# Interface replacements in a minibinder against a MobA-like protein

A tryptophan on a helix near the target's C-terminus was the most distinctive residue of the site, which also took in a nearby tyrosine, a leucine- and proline-bearing loop and several lysines. The target was a MobA-like NTP transferase domain-containing protein from Sporomusaceae, and the starting design was a helical minibinder of 78 residues.

Target sequence: MKNIGVIILAAGFASRMGKQKLLLPLGEKPILMHVISTAMSTGFADCITVIGEPKDKLAKLCTQLHSDWVYNSERHTGQASSIVLGLNKLQLDLDGILFLLGDQPLITQSLLQALFDSFASTGSNKSIIVPRHKGQLYSPVLFGSWWRHHLAALSGDCGGRSLIRENPHYVIPVEWPDGKPFYDADSWEDYQSLCKLWVDHAVD

Starting binder sequence: MLEMLRQLRVLREIYPEFTLEEFAQAVRINISVFSEEQRQKIFSLMGVTEEEFKKMSPEETKQFVFDAVEVLEEEANQ

Structure prediction before any mutation:
């Protein structure tokens, strides 16, 4: 059994909407709660959500789902600060670390399971498991535990993508036929499209 | 339908940084993805046409959502 810790990254700045999109409803719950719910339903060993502003509102969503959270007061320094903060909150005895984006509410349990299965089949803690759709790599990303120290050393606007780009021989893509899990909303037009995609997904 | 409308009411109550116009936009987007049956139901219960809804001011749109939640909660309790 591989012990995976999950970091949900939700400390980004306002979208082109100018406001915190993670609080917007998508069906019967806010965008962020979809991601947290899917992560928690998959039964990972540990899970932490790294939040930004508005802190009290985002924290409330996490506590409603009994999910741990941490506020990133250094989010202005770049994306690496959220990664490092999340790592510091996760338990130490993990075989891998899975990064989810708080603004991808259409991720599914089956996608997360596919990433886990690929990781488990490698037998290596140096693997980087990444979904691929139509030739493009997306989040979520699962890093084997060997990378924990490398992730903890990131700074500035560097994220996990830089490690993927610089270390392609460790990257194991998982082909995924459906692009819907990777959709995120940045504008009001994107939010409208997201709502349509969610309804189509939930029909029946 | 009721729970989505409840989430819109919660959004208005907890996130005042969303202007009334931005809130009304979120409402229109969410209602536009209701099924035809759901739209017919909500507009019939509220006593307005879809065309009258589309002409609502941001303030009228907010009131529509708050009233719709009350109407649907009363219906669900019967």
């Amino acid at each position: 059994m591989k012990n995976i810790g999950v970091i949900i990254l939700a400390a980004g700045f306002a979208s082109r909407m100018g406001k915190q999109k993670l609080l917007l409803p998508l069906g019967e719950k806010p965008i962020l709660m979809h991601v947290i719910s899917t992560a928690m339903s998959t039964g990972f060993a540990d899970c932490i959500t790294v939040i930004g502003e508005p802190k009290d509102k985002l924290a409330k969503l996490c506590t409603q789902l009994h999910s741990d959270w941490v506020y990133n007061s250094e989010r202005h320094t770049g994306q690496a600060s959220s990664i490092v903060l999340g790592l510091n909150k996760l338990q130490l005895d993990l075989d891998g670390i899975l990064f989810l984006l708080g603004d991808q509410p259409l991720i599914t349990q089956s996608l997360l399971q596919a990433l886990f299965d690929s990781f488990a089949s490698t037998g290596s803690n140096k693997s980087i498991i990444v979904p691929r759709h139509k030739g493009q790599l997306y989040s979520p990303v699962l890093f084997g535990s060997w990378w924990r120290h490398h992730l903890a050393a990131l700074s500035g606007d560097c994220g996990g993508r830089s490690l993927i780009r610089e270390n392609p021989h460790y990257v194991i893509p998982v082909e995924w036929p459906d692009g819907k899990p990777f959709y995120d909303a940045d504008s009001w037009e994107d939010y409208q499209s997201l709502c349509k995609l969610w309804v189509d997904h939930a029909v029946d | 339908m009721l729970e989505m409308l409840r989430q819109l009411r919660v959004l208005r109550e907890i996130y005042p940084e969303f202007t009334l116009e931005e809130f009304a936009q979120a409402v229109r987007i969410n209602i536009s993805v209701f099924s035809e049956e759901q739209r017919q139901k909500i507009f019939s219960l509220m006593g307005v046409t879809e065309e009258e809804f589309k002409k609502m001011s941001p303030e009228e749109t907010k009131q529509f959502v708050f009233d719709a939640v009350e109407v649907l909660e009363e219906e669900a309790n019967q």

All structures were predicted, and each effect on binding was judged by computation from the modelled interface, not measured. The binder's first helix ran along the target loop around P25 and reached target K57, while its second lay against target W188, Y191 and C195. Each candidate was made from and compared with the baseline, the best design up to that point.

## 1. Q25E and N30T

Replacements Q25E and N30T, both in the second helix, gave a poorer predicted binder. Binder E25 rested on target W188 as the glutamine had, but T30 hardly reached target Y191, to which N30 had hydrogen-bonded. Threonine holds its polar group closer to the backbone, which may explain the result, although the added charge could also have contributed.

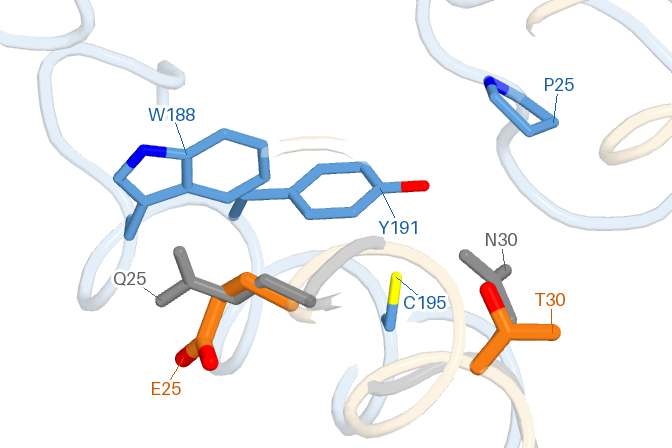
N30T and Q25E, with old side chains in gray, new ones in orange, and target P25, W188, Y191 and C195 in blue. Only one of the repeated predictions is pictured each time, with dashes for its possible hydrogen bonds; the text follows the consensus of the predictions, so the two can differ.

## 2. Q7S and N30T

For Q7S with N30T, the predicted effect was negative. In the first helix, position 7 exchanged contact with target K29 for contact with target P25 and a hydrogen bond to the backbone of target E28. The bond to target Y191 was again missing, and binder I14 and E17 parted from target K57 and K19, respectively.

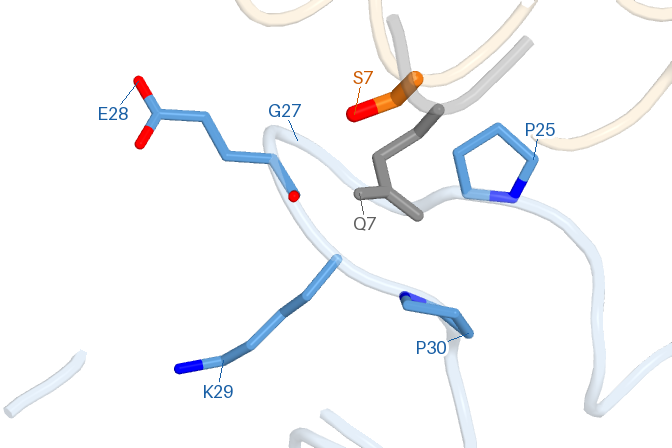
Q7S beside target P25, G27, E28, K29 and P30.

## 3. E3S and N30T

Combining E3S with N30T was predicted to be harmful. In the first helix, S3 stayed against target E28 as the glutamate had, while the Y191 bond and the same lysine contacts disappeared again. N30T had now fared poorly with three different partners, suggesting a shared cause, though it had not been tested alone.

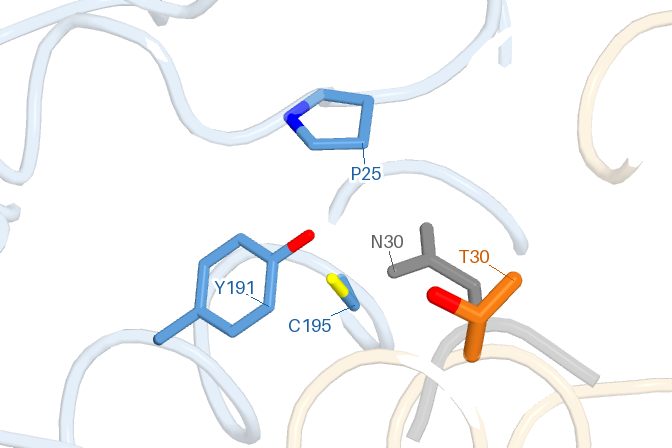
N30T near target P25, Y191 and C195.

## 4. L11Y and I14V

The first-helix pair L11Y and I14V produced a large predicted loss. Binder L11 had touched target L23, whereas the tyrosine spread across target L23, L24 and P25. Position 14 remained against target K57. The contacts did not explain the loss, and wider coverage of the loop was evidently no guarantee of improvement.

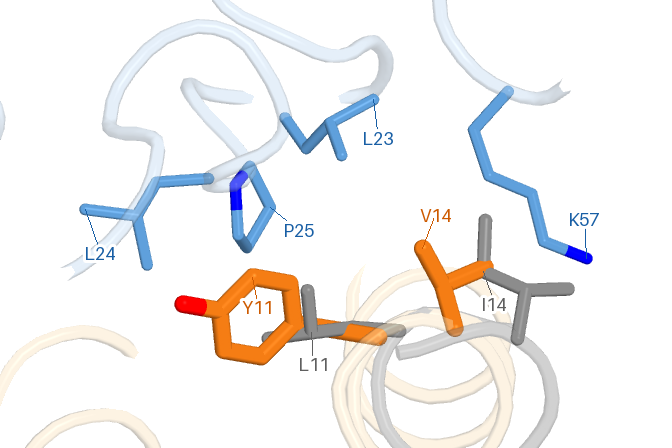
L11Y and I14V with target L23, L24, P25 and K57.

## 5. F18D and V33A

With F18D and V33A, the candidate was a much poorer predicted binder. F18, in the loop after the first helix, had lain against target K19, L24 and W188; aspartate made only a salt bridge to K19. In the second helix, A33 kept target C195 but gave up valine's contacts with target K196 and V199. The binder also shifted, rearranging its first-helix contacts. Lost hydrophobic packing at either position was a plausible cause.

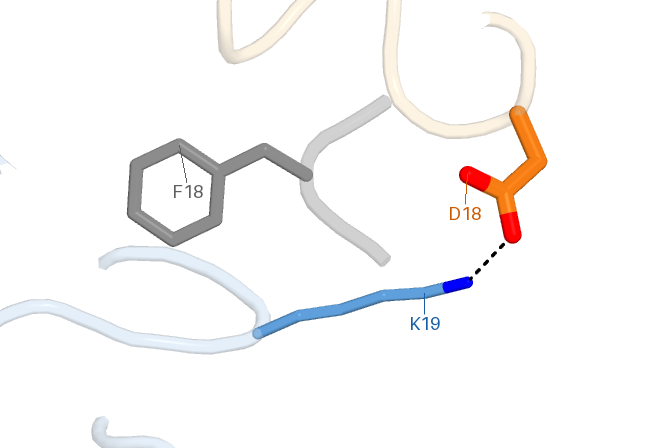
F18D beside target K19, with the old binder superimposed on the new pose.

## 6. E3S and R9Q

The first-helix pair E3S and R9Q produced a large predicted gain and became the baseline. Serine hydrogen-bonded to target E28, where glutamate had placed one acid against another. Position 9 had no lasting target contact in either form. Binder R6 gained a salt bridge to target E28 and binder Q7 met target G27, while binder M4, L8 and L11 left target G27, P25 and L23, respectively.

Better charge pairing around E28 may have helped. However, E3S had given no such result alongside N30T, so an indirect contribution from R9Q remained possible.

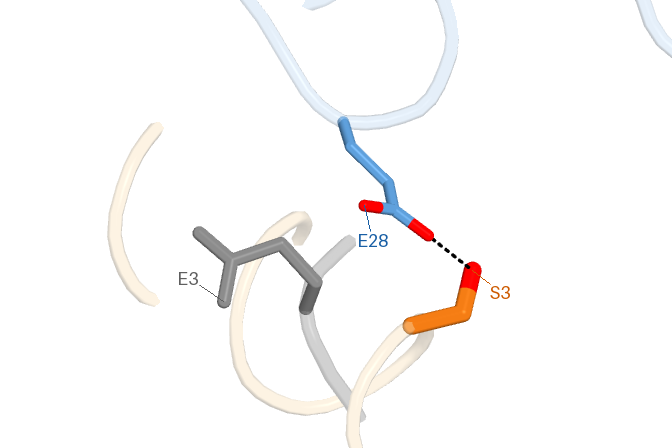
E3S next to target E28.

## 7. Q25E and M46A

Adding Q25E and M46A was predicted to be very harmful. Position 25 stayed on target W188, and position 46, in the third helix, made no consistent target contact before or after. Elsewhere, binder R6 lost its salt bridge to target E28 and binder Q7 left target G27. Removing methionine might have disturbed the binder's own packing, but Q25E had now appeared in two predicted losses and could also have been responsible.

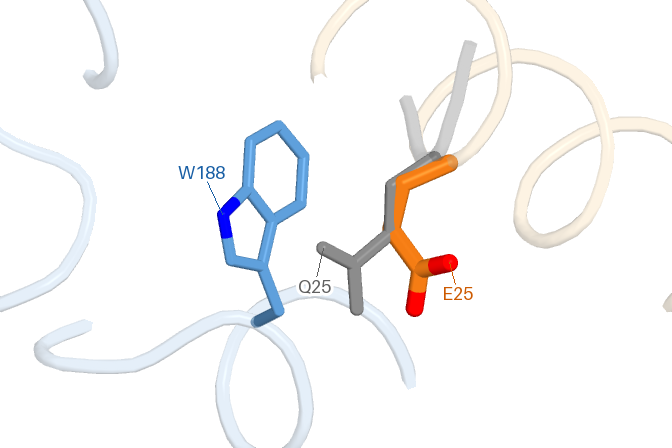
Q25E against target W188.

## 8. P16D and K41E

For P16D with K41E, the predicted effect was positive, and both were carried forward. At the end of the first helix, D16 formed a salt bridge to target K57, where proline had made no stable contact. Position 41, in the third helix, stayed out of the interface.

Binder E17 also gained a salt bridge to K57, and binder E13 exchanged its backbone hydrogen bond to K57 for a salt bridge to target K60. Matching these lysines with acids plausibly outweighed the lost contacts of binder Q7 with target E28 and binder F18 with target K19, although neither replacement was tested separately.

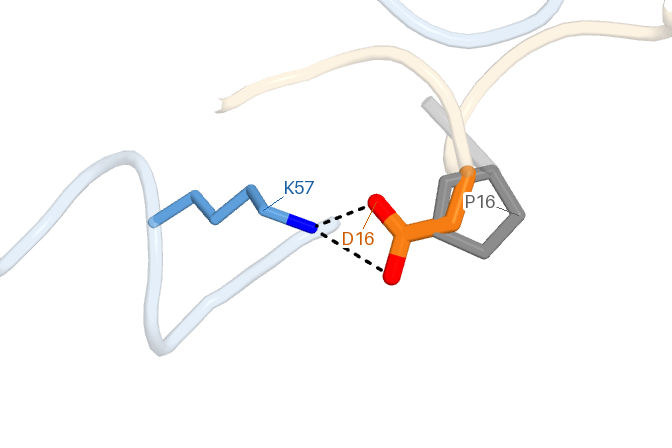
P16D next to target K57.

## 9. R6Y and E17Q

R6Y and E17Q, both in the first helix, led to a predicted loss. Y6 still touched target E28 but could not form arginine's salt bridge. Q17 stayed against target P54 and K57, lost its salt bridge and its contact with target L23, and hydrogen-bonded through its backbone to target Q20. The neutral contacts apparently did not make up for the missing charge pairs.

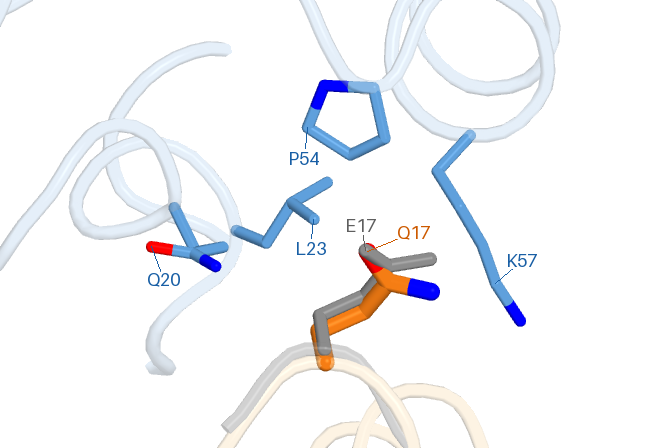
E17Q among target Q20, L23, P54 and K57.

## 10. E17I and I29T

The candidate carrying E17I and I29T was a poorer predicted binder. I17 retained contact with target L23 and K57, but lost target P54 and the salt bridge. In the second helix, T29 met target Y191, Q192 and C195 as isoleucine had, though with less nonpolar surface. Either change could have mattered, despite a salt bridge regained between binder E22 and target K19.

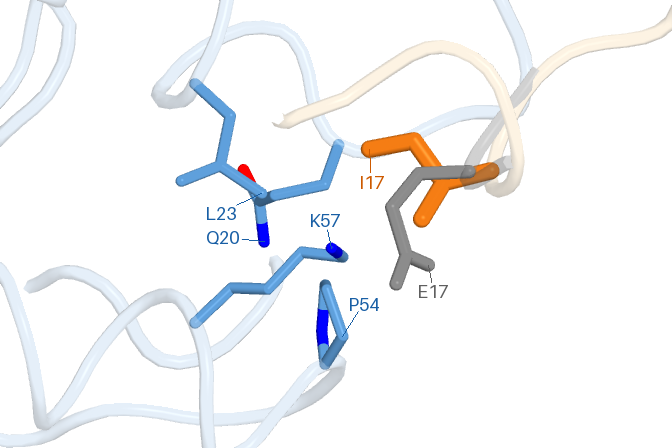
E17I with target Q20, L23, P54 and K57.

## 11. E17Q and I29V

Pairing E17Q with I29V had a negative predicted effect. Valine preserved isoleucine's partners on the target helix, while Q17 again lacked the salt bridge to target K57 and the contact with target L23. Every candidate that neutralized position 17 had fallen below the baseline, which pointed to a role for its charge, although each carried a second replacement.

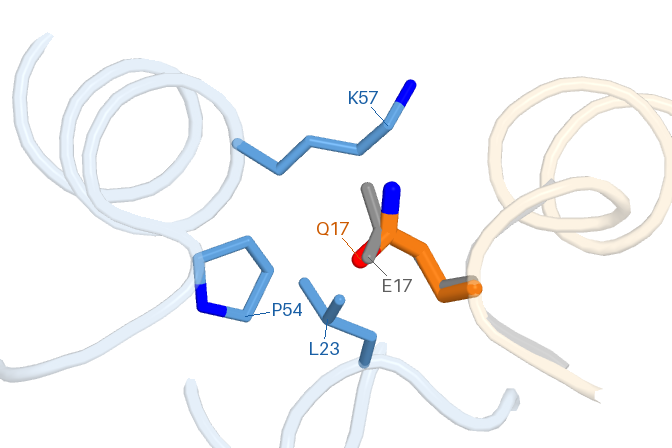
E17Q near target L23, P54 and K57.

## 12. S3D and V10E

Together, S3D and V10E in the first helix were predicted to be harmful. Like serine, D3 hydrogen-bonded to target E28, now through its backbone, but it brought a negative charge close to that acid. Binder E10 kept valine's contacts with target P25 and P30 and lost target K29, forming no salt bridge with it. Charge repulsion and a poor match between glutamate and the proline rings were both reasonable explanations.

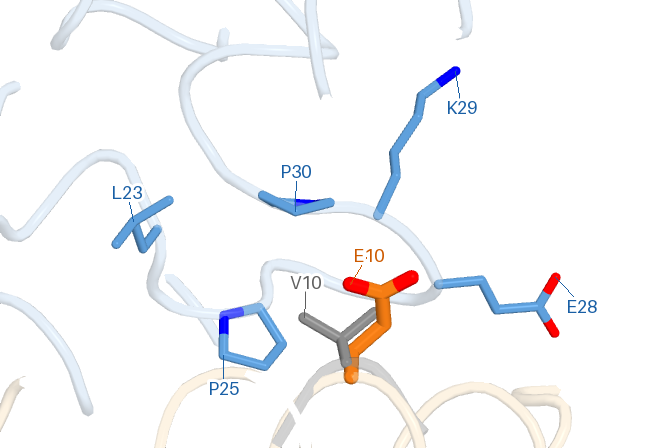
V10E beside target L23, P25, E28, K29 and P30.

## 13. D16Q and N30S

D16Q and N30S yielded a poorer predicted binder. Q16 had no persistent target contact in place of aspartate's salt bridge to target K57; binder E17 also lost its bridge to that lysine, although binder E13 gained one. S30 only grazed target P25 and Y191, without asparagine's hydrogen bond. Like threonine, serine seemed too short, though its share of the loss was unresolved.

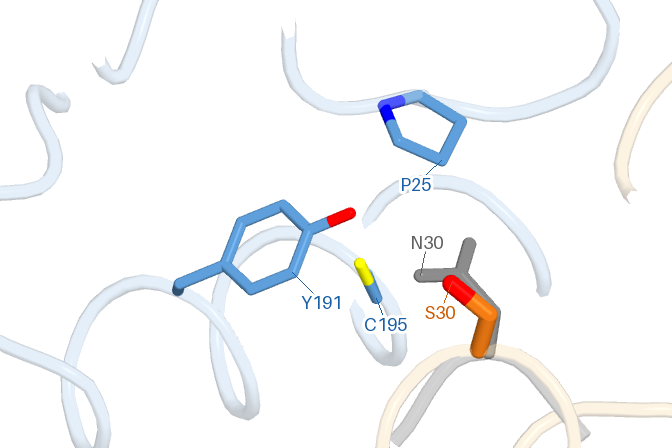
N30S near target P25, Y191 and C195.

## 14. E13L and F18W

Introducing E13L and F18W brought a predicted loss. In the first helix, L13 gave up the salt bridge to target K60 and made a backbone hydrogen bond to target K57. Binder W18 kept target L24 but touched target Q20 instead of W188. The larger ring may have fitted less well between L24 and W188, and the missing charge pair may also have counted.

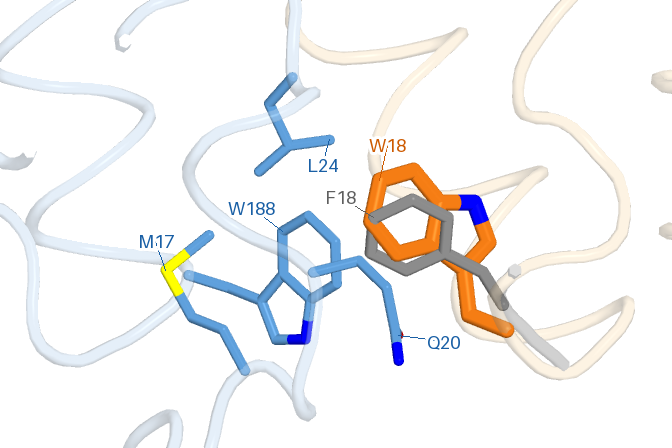
F18W among target M17, Q20, L24 and W188.

## 15. L11I and I29F

For L11I with I29F, the predicted effect was strongly negative. Position 11 stayed on target P25. F29 retained target Q192 and C195 but traded target Y191 for K196, and binder V33 lost contact with C195. The bulky ring may have upset the seating of the second helix, although a cost from the altered branching at position 11 could not be excluded.

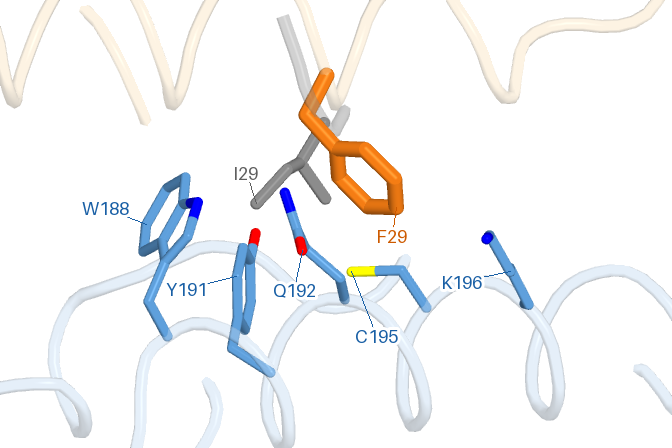
I29F against target W188, Y191, Q192, C195 and K196.

## 16. D16K and E17D

The adjacent replacements D16K and E17D made a far poorer predicted binder. Binder K16 lost the salt bridge to target K57 and found no other steady partner. The shorter D17 kept its own bridge and target L23 but no longer reached target P54, and binder E13 lost its bridge to target K60. Placing a positive charge near the target's lysines probably contributed.

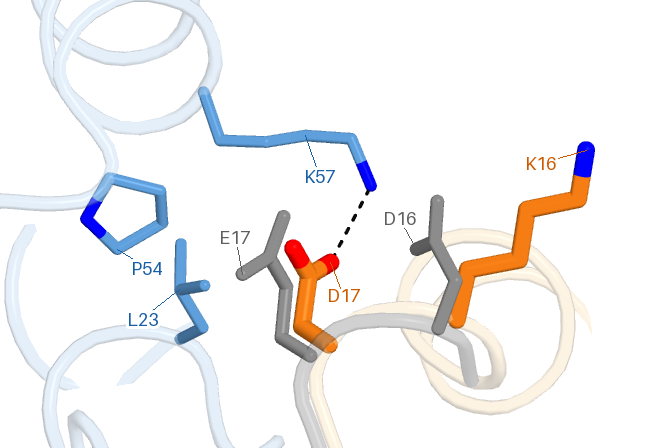
E17D and D16K with target L23, P54 and K57.

## 17. R6L and Q7S

R6L with Q7S was predicted to be harmless but offered no clear gain, so the baseline was kept. L6 touched target E28 without arginine's salt bridge. S7 hydrogen-bonded to the backbone of target G27, where glutamine had simply rested, and binder N30 gained contact with target P25. The salt bridge was therefore perhaps dispensable, or offset by the new contacts.

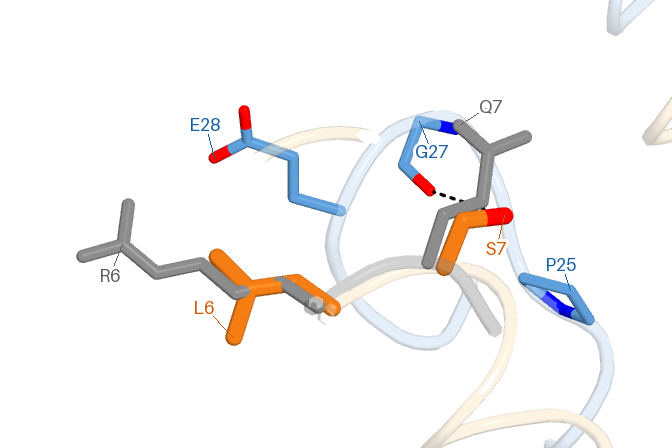
Q7S and R6L beside target P25, G27 and E28.

## The final design and the target's preferences

Candidate 8, carrying E3S, R9Q, P16D and K41E, was the best overall. It was a far better predicted binder than the starting design, and its interface was modelled with confidence.

Final binder sequence: MLSMLRQLQVLREIYDEFTLEEFAQAVRINISVFSEEQRQEIFSLMGVTEEEFKKMSPEETKQFVFDAVEVLEEEANQ

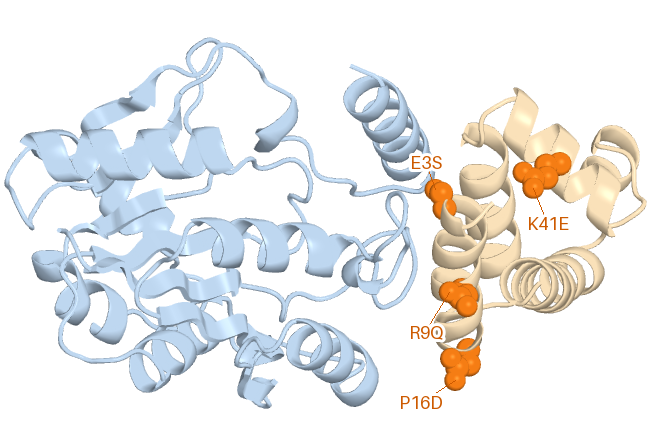
The final complex, with the target in pale blue, the binder in pale orange and the side chains that differ from the start as orange spheres.

Because replacements came in pairs, preferences at single positions remained inferences. Along the binder's first helix, the predictions favored acids at 13, 16 and 17, facing target K57 and K60, a small neutral hydrogen-bonding residue at 3, beside target E28, and aliphatic side chains at 10, 11 and 14, over the target's leucine and proline loop. Binder positions 6 and 7 tolerated a joint change to leucine and serine.

Further along the binder, the predictions favored phenylalanine at 18, against target L24 and W188, with binder E22, Q25 and A26 also covering that tryptophan. Isoleucine at 29 and valine at 33 suited the helix around target C195, and asparagine at 30 supplied the hydrogen bond to target Y191. The changes to avoid, on these predictions, were acids at 3, 10, 18 or 25, neutralized or reversed charges opposite K57 and K60, bulkier aromatic side chains at 11, 18 or 29, and smaller residues at 29, 30 or 33.